The target was a KTSC domain-containing protein from Methylococcaceae.

Target sequence: METFNEVNEISKLRIVFIETLSRQFIAITGCGIYVYLNPVTINELFNRYLNSSVPINVFARQCVRNVVA

Starting nanobody sequence (numbered sequentially): QVQLVESGGGLVQAGGSLRLSCAASGSIFRIFFMGWYRQAPGKQRELVAAILTDGITSYADSVKGRFTISRGNAKNTVYLQMNSLSVEDTAVYYCAALARIRGGKYSRGNVKLYWGQGTQVTVSS

Predicted starting complex, target first:
Amino acid sequence: METFNEVNEISKLRIVFIETLSRQFIAITGCGIYVYLNPVTINELFNRYLNSSVPINVFARQCVRNVVA
Amino acid sequence: QVQLVESGGGLVQAGGSLRLSCAASGSIFRIFFMGWYRQAPGKQRELVAAILTDGITSYADSVKGRFTISRGNAKNTVYLQMNSLSVEDTAVYYCAALARIRGGKYSRGNVKLYWGQGTQVTVSS
Repeated sequence: METFNEVNEISKLRIVFIETLSRQFIAITGCGIYVYLNPVTINELFNRYLNSSVPINVFARQCVRNVVA
Repeated sequence: QVQLVESGGGLVQAGGSLRLSCAASGSIFRIFFMGWYRQAPGKQRELVAAILTDGITSYADSVKGRFTISRGNAKNTVYLQMNSLSVEDTAVYYCAALARIRGGKYSRGNVKLYWGQGTQVTVSS
């Protein structure tokens, strides 16, 4: 029961992360996230976010800029 | 090594208001969100409201427009303002935090959901 709620909350955070990353891709490039990234790379970025101390919007913007640089 | 301390529960008449507070402390590297769950007698525990460190909020449909989650001035503190309470809001309310502790290995497995002891909210008609 506790593990189920934990998995659910991490999944919700992942959805918020993907939505945030997508907004930054559209804002910077005009194109959606899947033009640039596959699901495997997105999961790796999410894991990096979980290990970071930066706010979600800052992290997402950095990801977009690194991809398009 | 994360402790969540809730306060503000009690007995209130239908239509009334209550404000819950929760403070997180301990060996915390990062909190991803804090929020409130509730569990009514005979029901499963459900998410009521959550707020991310960036201020993004989420609410259960049953409380939208009536409940507001907010961040306090004190670090790692959140409030739940509960307005227009009804008998259906009667439950034990649990503060919860999705957090990573200091000294853990860098992995997804170090992100845990931590719980407070709960505070009773009873709405009388």

All structures and binding outcomes described here were predicted by computation, not measured.

## Mutant 1

S107G/L113V altered the binder's CDR3. The Ser107 backbone had hydrogen-bonded to target Asn51, while Leu113 had rested against target Asn5, Glu6 and Glu9, with a backbone hydrogen bond to Glu6. Predicted binding was greatly reduced, and the starting design remained the parent. The mutant could not be placed reliably on the target. Glycine may have loosened the loop, or valine may have lacked leucine's reach.

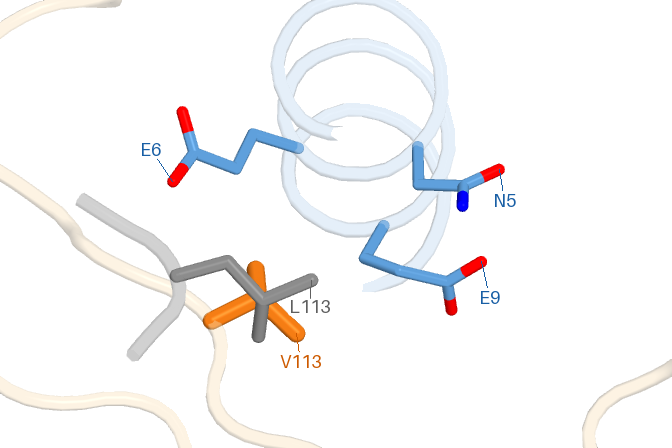
L113V beside target Asn5, Glu6 and Glu9, with the old side chain gray, the new one orange and target residues blue. These views use one predicted model apiece and draw its polar contacts as dashes; the text follows the consensus of the predictions, so the two can differ.

## Mutant 2

S58D/Y106R replaced CDR2 Ser58, which had no persistent target contact, and CDR3 Tyr106, which had lain against target Asn51. Predicted affinity was higher, and this mutant became the parent. Asp58 only grazed target Lys12, as Arg106 did Asn51, while binder Phe29 and Val111 gained contacts with target Ser52 and Leu50, respectively. These contacts or attraction between Asp58 and Lys12 may have helped.

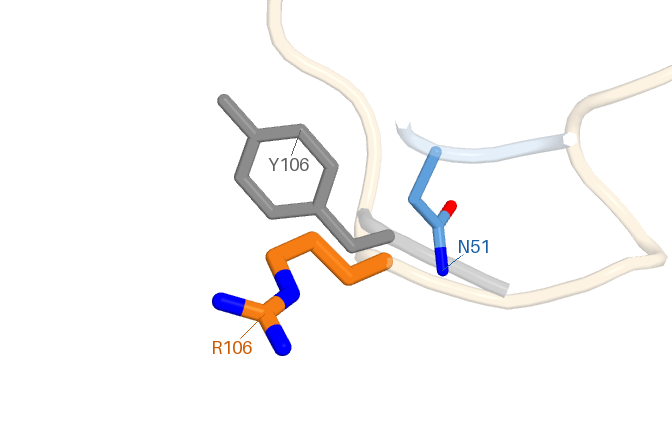
Y106R beside target Asn51.

## Mutant 3

R100K/V111L made two conservative changes in CDR3. Arg100 had leaned on and hydrogen-bonded to target Asn51, and Val111 had touched target Ile10 and Leu50. Predicted binding was essentially unchanged, so the parent was kept. Lys100 preserved the hydrogen bond and Leu111 the hydrophobic contacts, suggesting that they served much as their predecessors had. Binder Phe29 also reached target Asn51, without evident benefit.

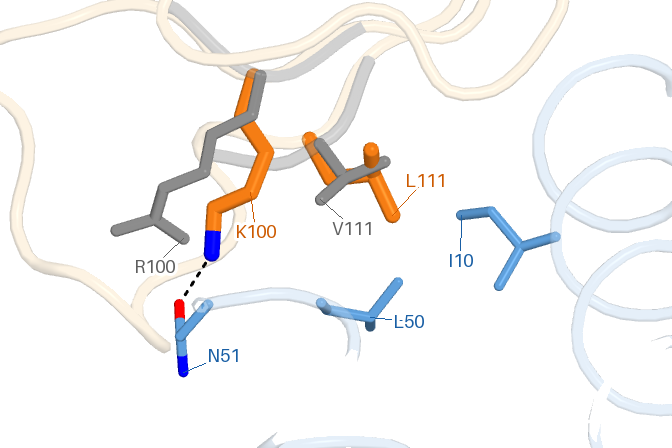
R100K/V111L with target Ile10, Leu50 and Asn51.

## Mutant 4

In I56G/R108Y, the binder lost CDR2 Ile56, which had brushed target Val16, and CDR3 Arg108, which had hydrogen-bonded to target Asn47 near the like charge of target Arg14. Predicted affinity was lower, and neither change was retained. Tyr108 settled against target Ile10, Phe46 and Leu50, but Gly56 made no lasting contact. Binder Arg30 and Tyr37 also lost touch with target Ser53 and Asn5, respectively. The losses apparently outweighed the new packing and any relief of repulsion.

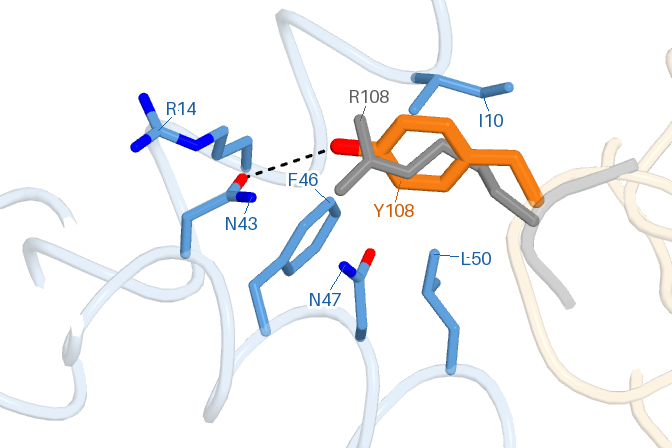
R108Y among target Ile10, Arg14, Phe46, Asn47 and Leu50.

## Mutant 5

T53P/V111L changed CDR2 Thr53, which had no consistent partner, and CDR3 Val111, which had contacted target Ile10 and Leu50. Predicted binding was improved, and both changes were carried forward. Pro53 nestled against target Leu13 and Ile56, and Leu111 kept valine's partners. Binder Leu52 gained contact with target Lys12, and binder Ile56 with target Val16. The proline ring plausibly covered exposed hydrophobic surface and stiffened CDR2, although it was never tested alone.

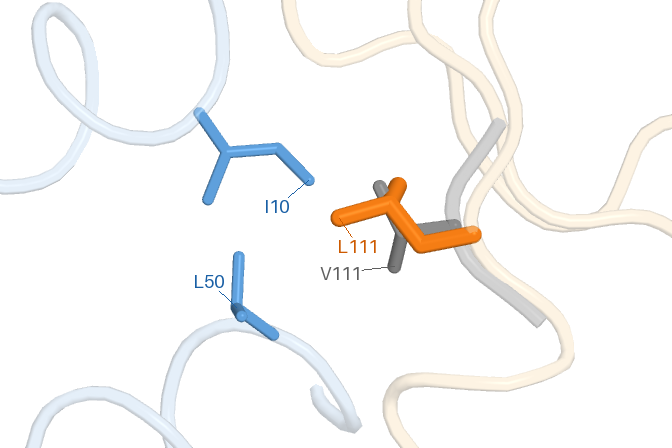
V111L beside target Ile10 and Leu50.

## Mutant 6

L52N/K112Q put amides in place of CDR2 Leu52, which had rested on target Lys12, and CDR3 Lys112, which had skimmed target Glu6. Predicted affinity was much lower, and the parent stood. No dependable complex emerged. Asparagine may have matched the aliphatic stem of Lys12 poorly, and glutamine would have given up any charge attraction to Glu6.

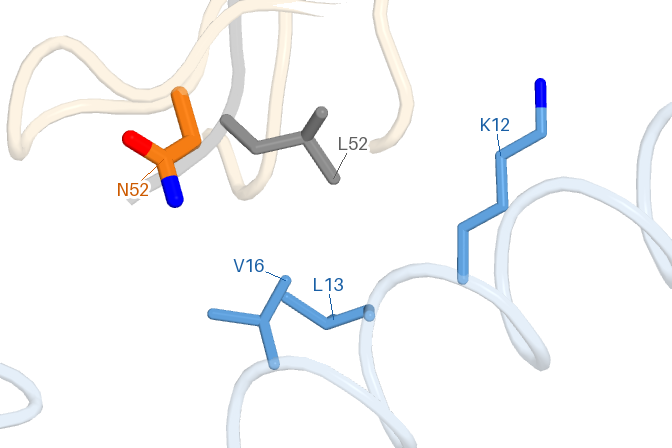
L52N overlaid on the parent's pose, with target Lys12, Leu13 and Val16.

## Mutant 7

R100Y/R106Y exchanged two CDR3 arginines for tyrosines. Both had lightly contacted target Asn51, and Arg100 had also grazed target Leu50. The mutant was dropped because predicted binding was sharply reduced. Its position on the target was uncertain, and such marginal contacts did not explain the loss. Tyrosine at 106 had been tolerated in the starting design, casting some suspicion on the ring at 100.

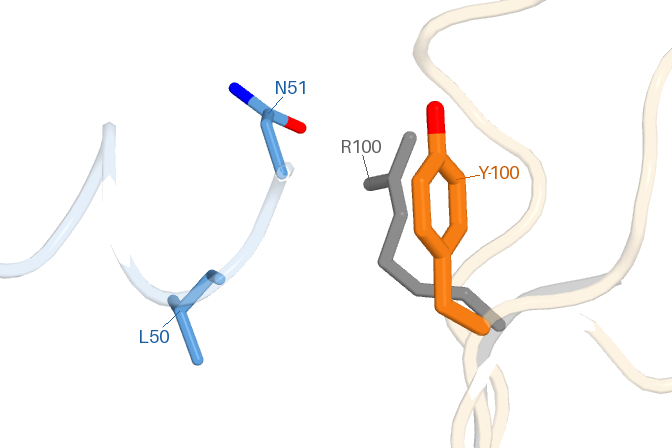
R100Y superimposed on the parent's pose, near target Leu50 and Asn51.

## Mutant 8

R106K/L111N affected CDR3, where Arg106 had made glancing contact with target Asn51 and Leu111 had covered target Ile10 and Leu50. Predicted affinity was far lower, leaving the parent in place. No trustworthy binding geometry was obtained. A polar amide facing two hydrophobic side chains seemed the likelier cause, though the accompanying lysine could not be excluded.

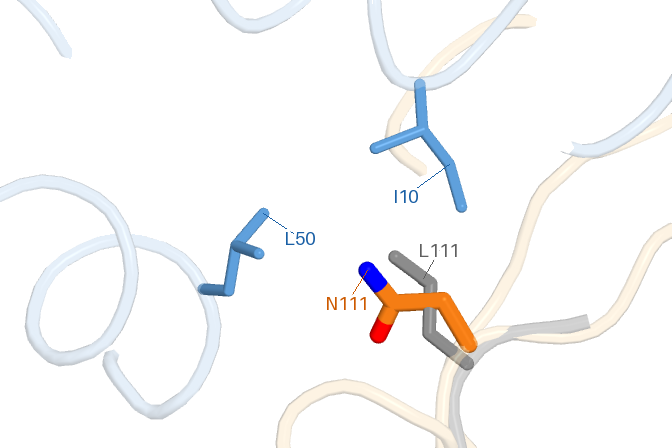
L111N overlaid on the parent's pose, beside target Ile10 and Leu50.

## Mutant 9

R30I/R100P removed arginines from CDR1 and CDR3. Arg30 had lain along target Tyr49 and Ser53, hydrogen-bonding to Tyr49 and the backbone of target Ser52 and Val54. Arg100 had brushed target Leu50 and Asn51. Predicted binding was strongly reduced, and the changes were discarded. Ile30 scarcely reached Ser52, and Pro100 had no regular partner. Binder Arg45 and Arg106 gained interactions, but contacts with target Glu2 and Asn5 disappeared. Isoleucine's inability to replace the side-chain hydrogen bonds probably contributed, and proline may have distorted CDR3.

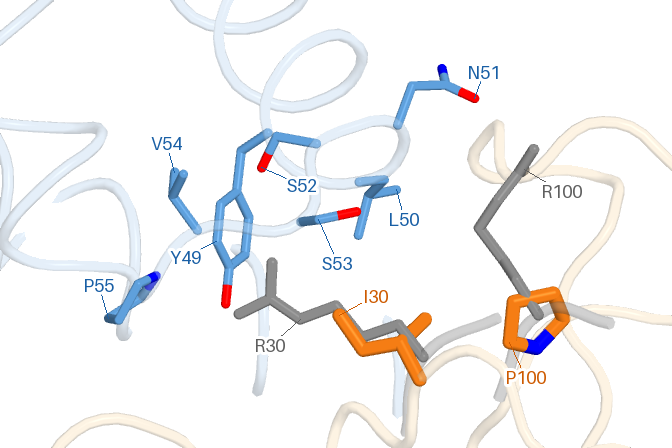
R30I/R100P along the target segment from Tyr49 to Pro55.

## Mutant 10

R106L/L113K changed CDR3 Arg106, loosely adjacent to target Asn51, and Leu113, which had touched target Asn5 and Glu6. Predicted affinity was lower than that of the parent, which was retained. Leu106 lay against Asn51. Lys113 kept the backbone hydrogen bond to Glu6, bonded to the Asn5 backbone and formed a salt bridge with target Glu9. Binder Leu47 reached target Lys12, but binder Tyr37 and Trp115 lost target Asn5 and Glu2, respectively. The new polar bonds may not have repaid the cost of stripping water from lysine.

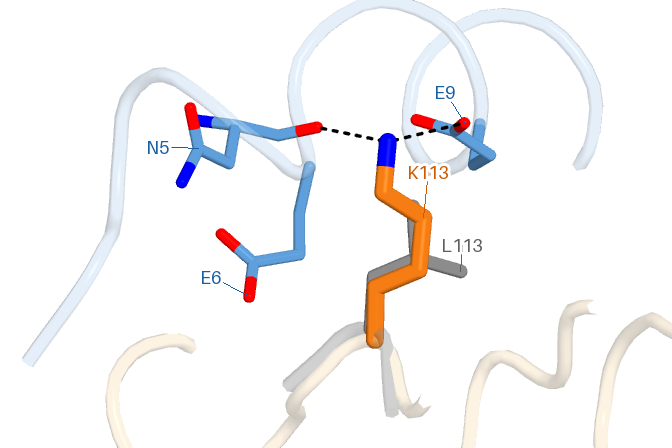
L113K with target Asn5, Glu6 and Glu9.

## Mutant 11

R100N/K112D replaced two basic CDR3 residues with only faint contacts, Arg100 to target Leu50 and Asn51 and Lys112 to target Glu6. Predicted binding was greatly reduced, and the parent was kept. The bound arrangement remained unresolved, though repulsion between Asp112 and Glu6 offered one possible explanation.

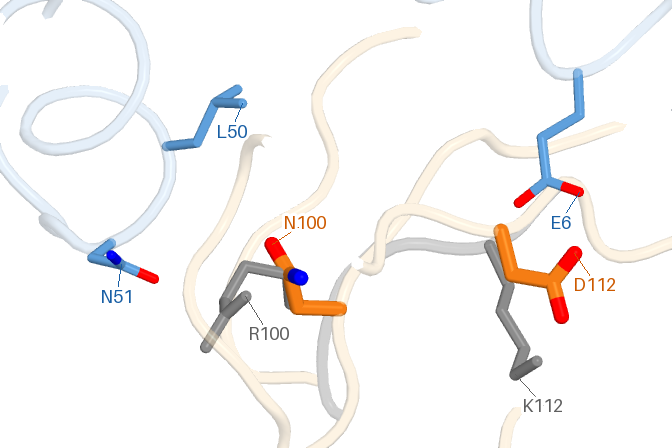
R100N/K112D superimposed on the parent's pose, with target Glu6, Leu50 and Asn51.

## Mutant 12

F32L/D54T altered CDR1 Phe32, which had sat against target Leu13, Tyr49 and Leu50, and CDR2 Asp54, which had hydrogen-bonded to target Asn57. With much lower predicted affinity, the mutant was set aside. It adopted no convincing orientation. Leucine may have filled the aromatic ring's space incompletely, or threonine may have failed to reach Asn57.

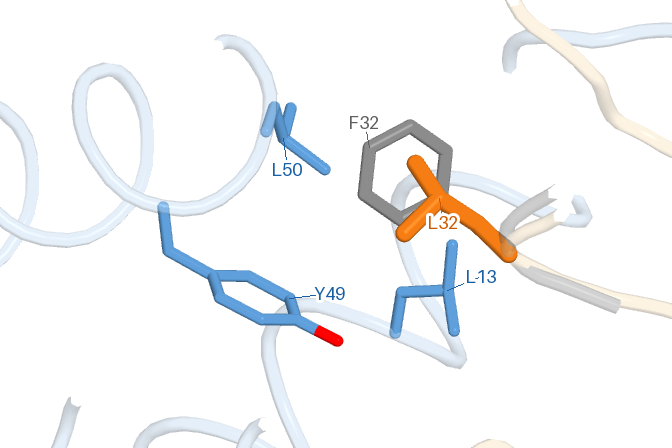
F32L beside target Leu13, Tyr49 and Leu50.

## Mutant 13

P53Q/L98F enlarged CDR2 Pro53, which had contacted target Leu13 and Ile56, and CDR3 Leu98, which had contacted target Ile10. Predicted binding was severely reduced, so neither change advanced. New contacts could not be assigned with confidence. Glutamine would have sacrificed proline's rigidity and nonpolar fit, while phenylalanine may have crowded the target helix.

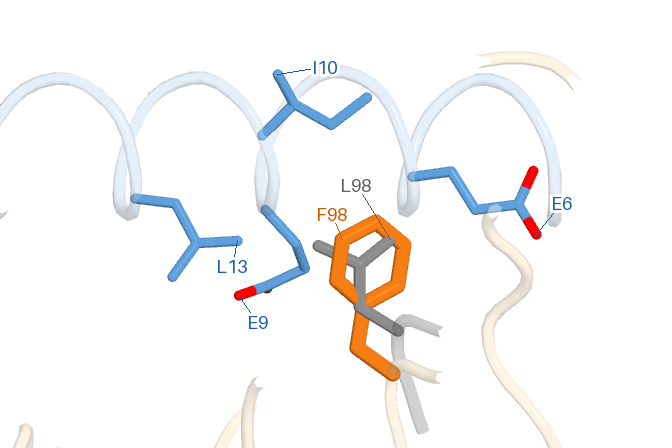
L98F among target Glu6, Glu9, Ile10 and Leu13.

## Mutant 14

F32D/R106S substituted CDR1 Phe32, the partner of target Leu13, Tyr49 and Leu50, and CDR3 Arg106, at the edge of target Asn51. Predicted affinity was far lower, and the parent remained. No reliable complex was found. Burying a carboxylate in this hydrophobic patch was probably costly, although the serine's effect was not separated.

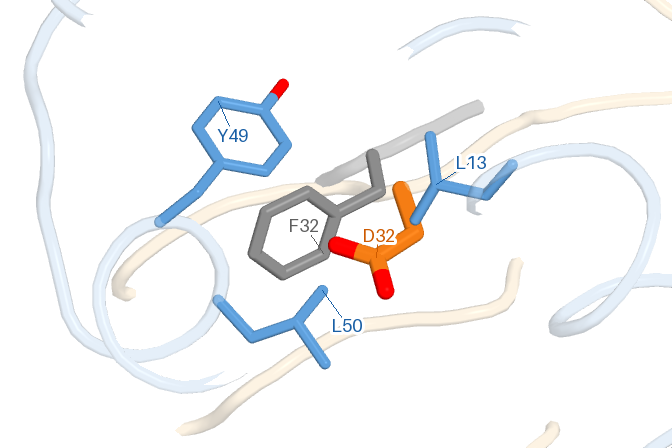
F32D overlaid on the parent's pose, with target Leu13, Tyr49 and Leu50.

## Mutant 15

R30N/L113Y changed CDR1 Arg30, which had hydrogen-bonded to target Tyr49, Ser52 and Val54, and CDR3 Leu113, which had engaged target Asn5 and Glu6. Predicted binding was reduced, and the pair was not adopted. Asn30 kept the Ser52 backbone bond and contact with target Ser53, while Tyr113 touched only target Glu9. Binder Tyr37, Leu98 and Trp115 lost target Asn5, Ile10 and Glu2, respectively. Asparagine appeared too short to span arginine's partners, and the bulky tyrosine may have displaced its neighbors.

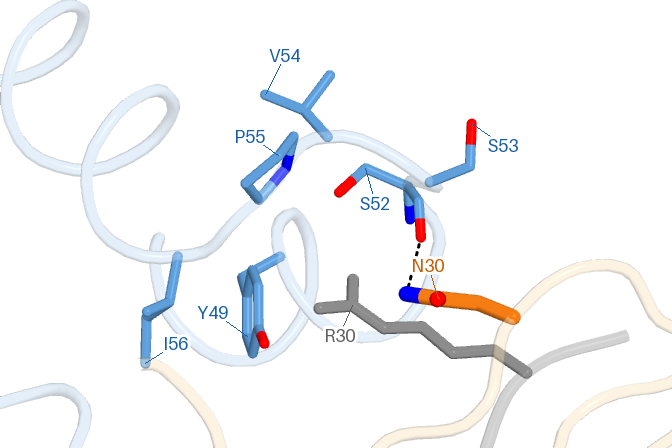
R30N near target Tyr49, Ser52, Ser53 and Val54.

## Mutant 16

L52Q/D54F modified CDR2, where Leu52 had leaned on target Lys12 and Asp54 had hydrogen-bonded to target Asn57. Predicted affinity was much lower, so the parent was retained. The mutant's placement was too uncertain to interpret. Phenylalanine's lack of a hydrogen-bonding side chain, or the loss of nonpolar surface at 52, could have been responsible.

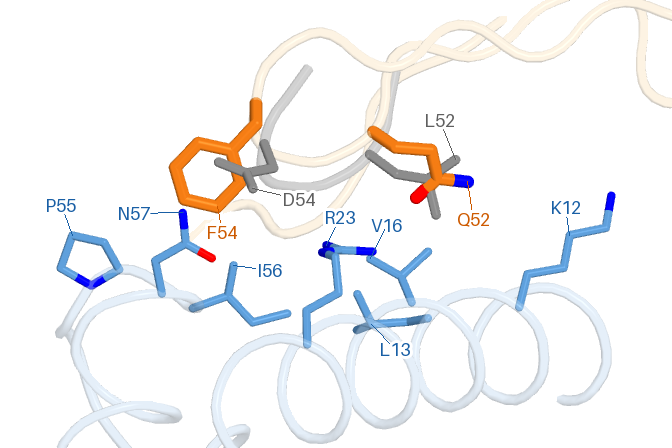
L52Q/D54F with target Lys12, Leu13, Val16, Arg23 and Pro55 to Asn57.

## Mutant 17

F33L/R100K replaced CDR1 Phe33, which had rested against target Glu9, and CDR3 Arg100, which had only skimmed target Leu50 and Asn51. Predicted binding was greatly improved, and both changes were kept. Leu33 maintained the Glu9 contact, while Lys100 lay along Leu50 and hydrogen-bonded to Asn51. Binder Leu113 regained target Glu9, and binder Trp115 lost target Glu2. R100K had brought no gain as part of mutant 3, so the smaller residue at 33 may have allowed a closer fit, or lysine may have suited this parent better.

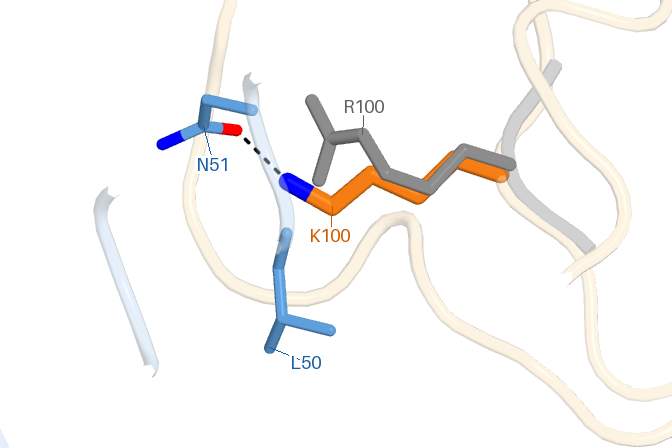
R100K beside target Leu50 and Asn51.

## Final design and interface preferences

Mutant 17 was the best design overall, carrying F33L/T53P/S58D/R100K/Y106R/V111L. Its predicted affinity was much higher than that of the starting nanobody, and its interface was modelled with confidence.

Final sequence: QVQLVESGGGLVQAGGSLRLSCAASGSIFRIFLMGWYRQAPGKQRELVAAILPDGITDYADSVKGRFTISRGNAKNTVYLQMNSLSVEDTAVYYCAALAKIRGGKRSRGNLKLYWGQGTQVTVSS

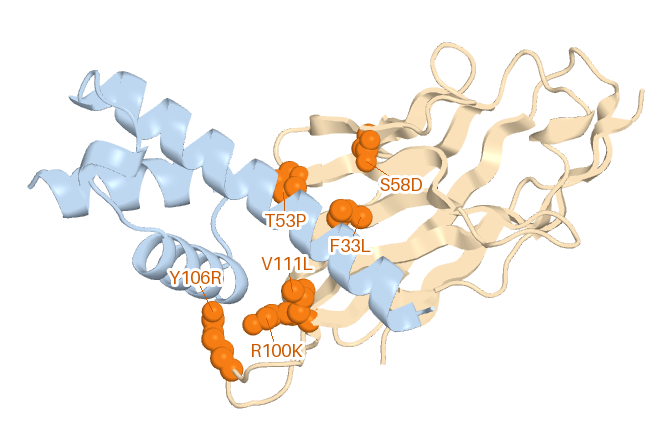
The final complex, with the target pale blue, the binder pale orange and side chains that differ from the start as orange spheres.

The predictions favored nonpolar side chains over the target's hydrophobic helical surface. Binder Phe32 covered target Leu13, Tyr49 and Leu50, binder Pro53 met target Leu13 and Ile56, and binder Leu98 and Leu111 shared target Ile10. Leucines at binder positions 33, 52 and 113 suited even charged neighbors, lying against target Glu9, Lys12 and Glu6, respectively.

Around this core, the favored polar residues had specific partners. The long binder Arg30 hydrogen-bonded to target Tyr49 and the adjoining loop backbone. Binder Tyr37, Asp54 and Lys100 bonded to target Glu9, Asn57 and Asn51, respectively, and binder Asp58 formed a salt bridge with target Lys12.

Because changes came in pairs, lessons about single positions remained inferences. The predictions favored avoiding polar replacements at binder positions 32, 52, 53 and 111, shorter side chains at 30, aromatic rings at 54, 98, 100 and 113, and loss of the positive charge at 112. They also favored preserving existing contacts, since a new salt bridge or added packing did not ensure better predicted binding when contacts elsewhere were lost.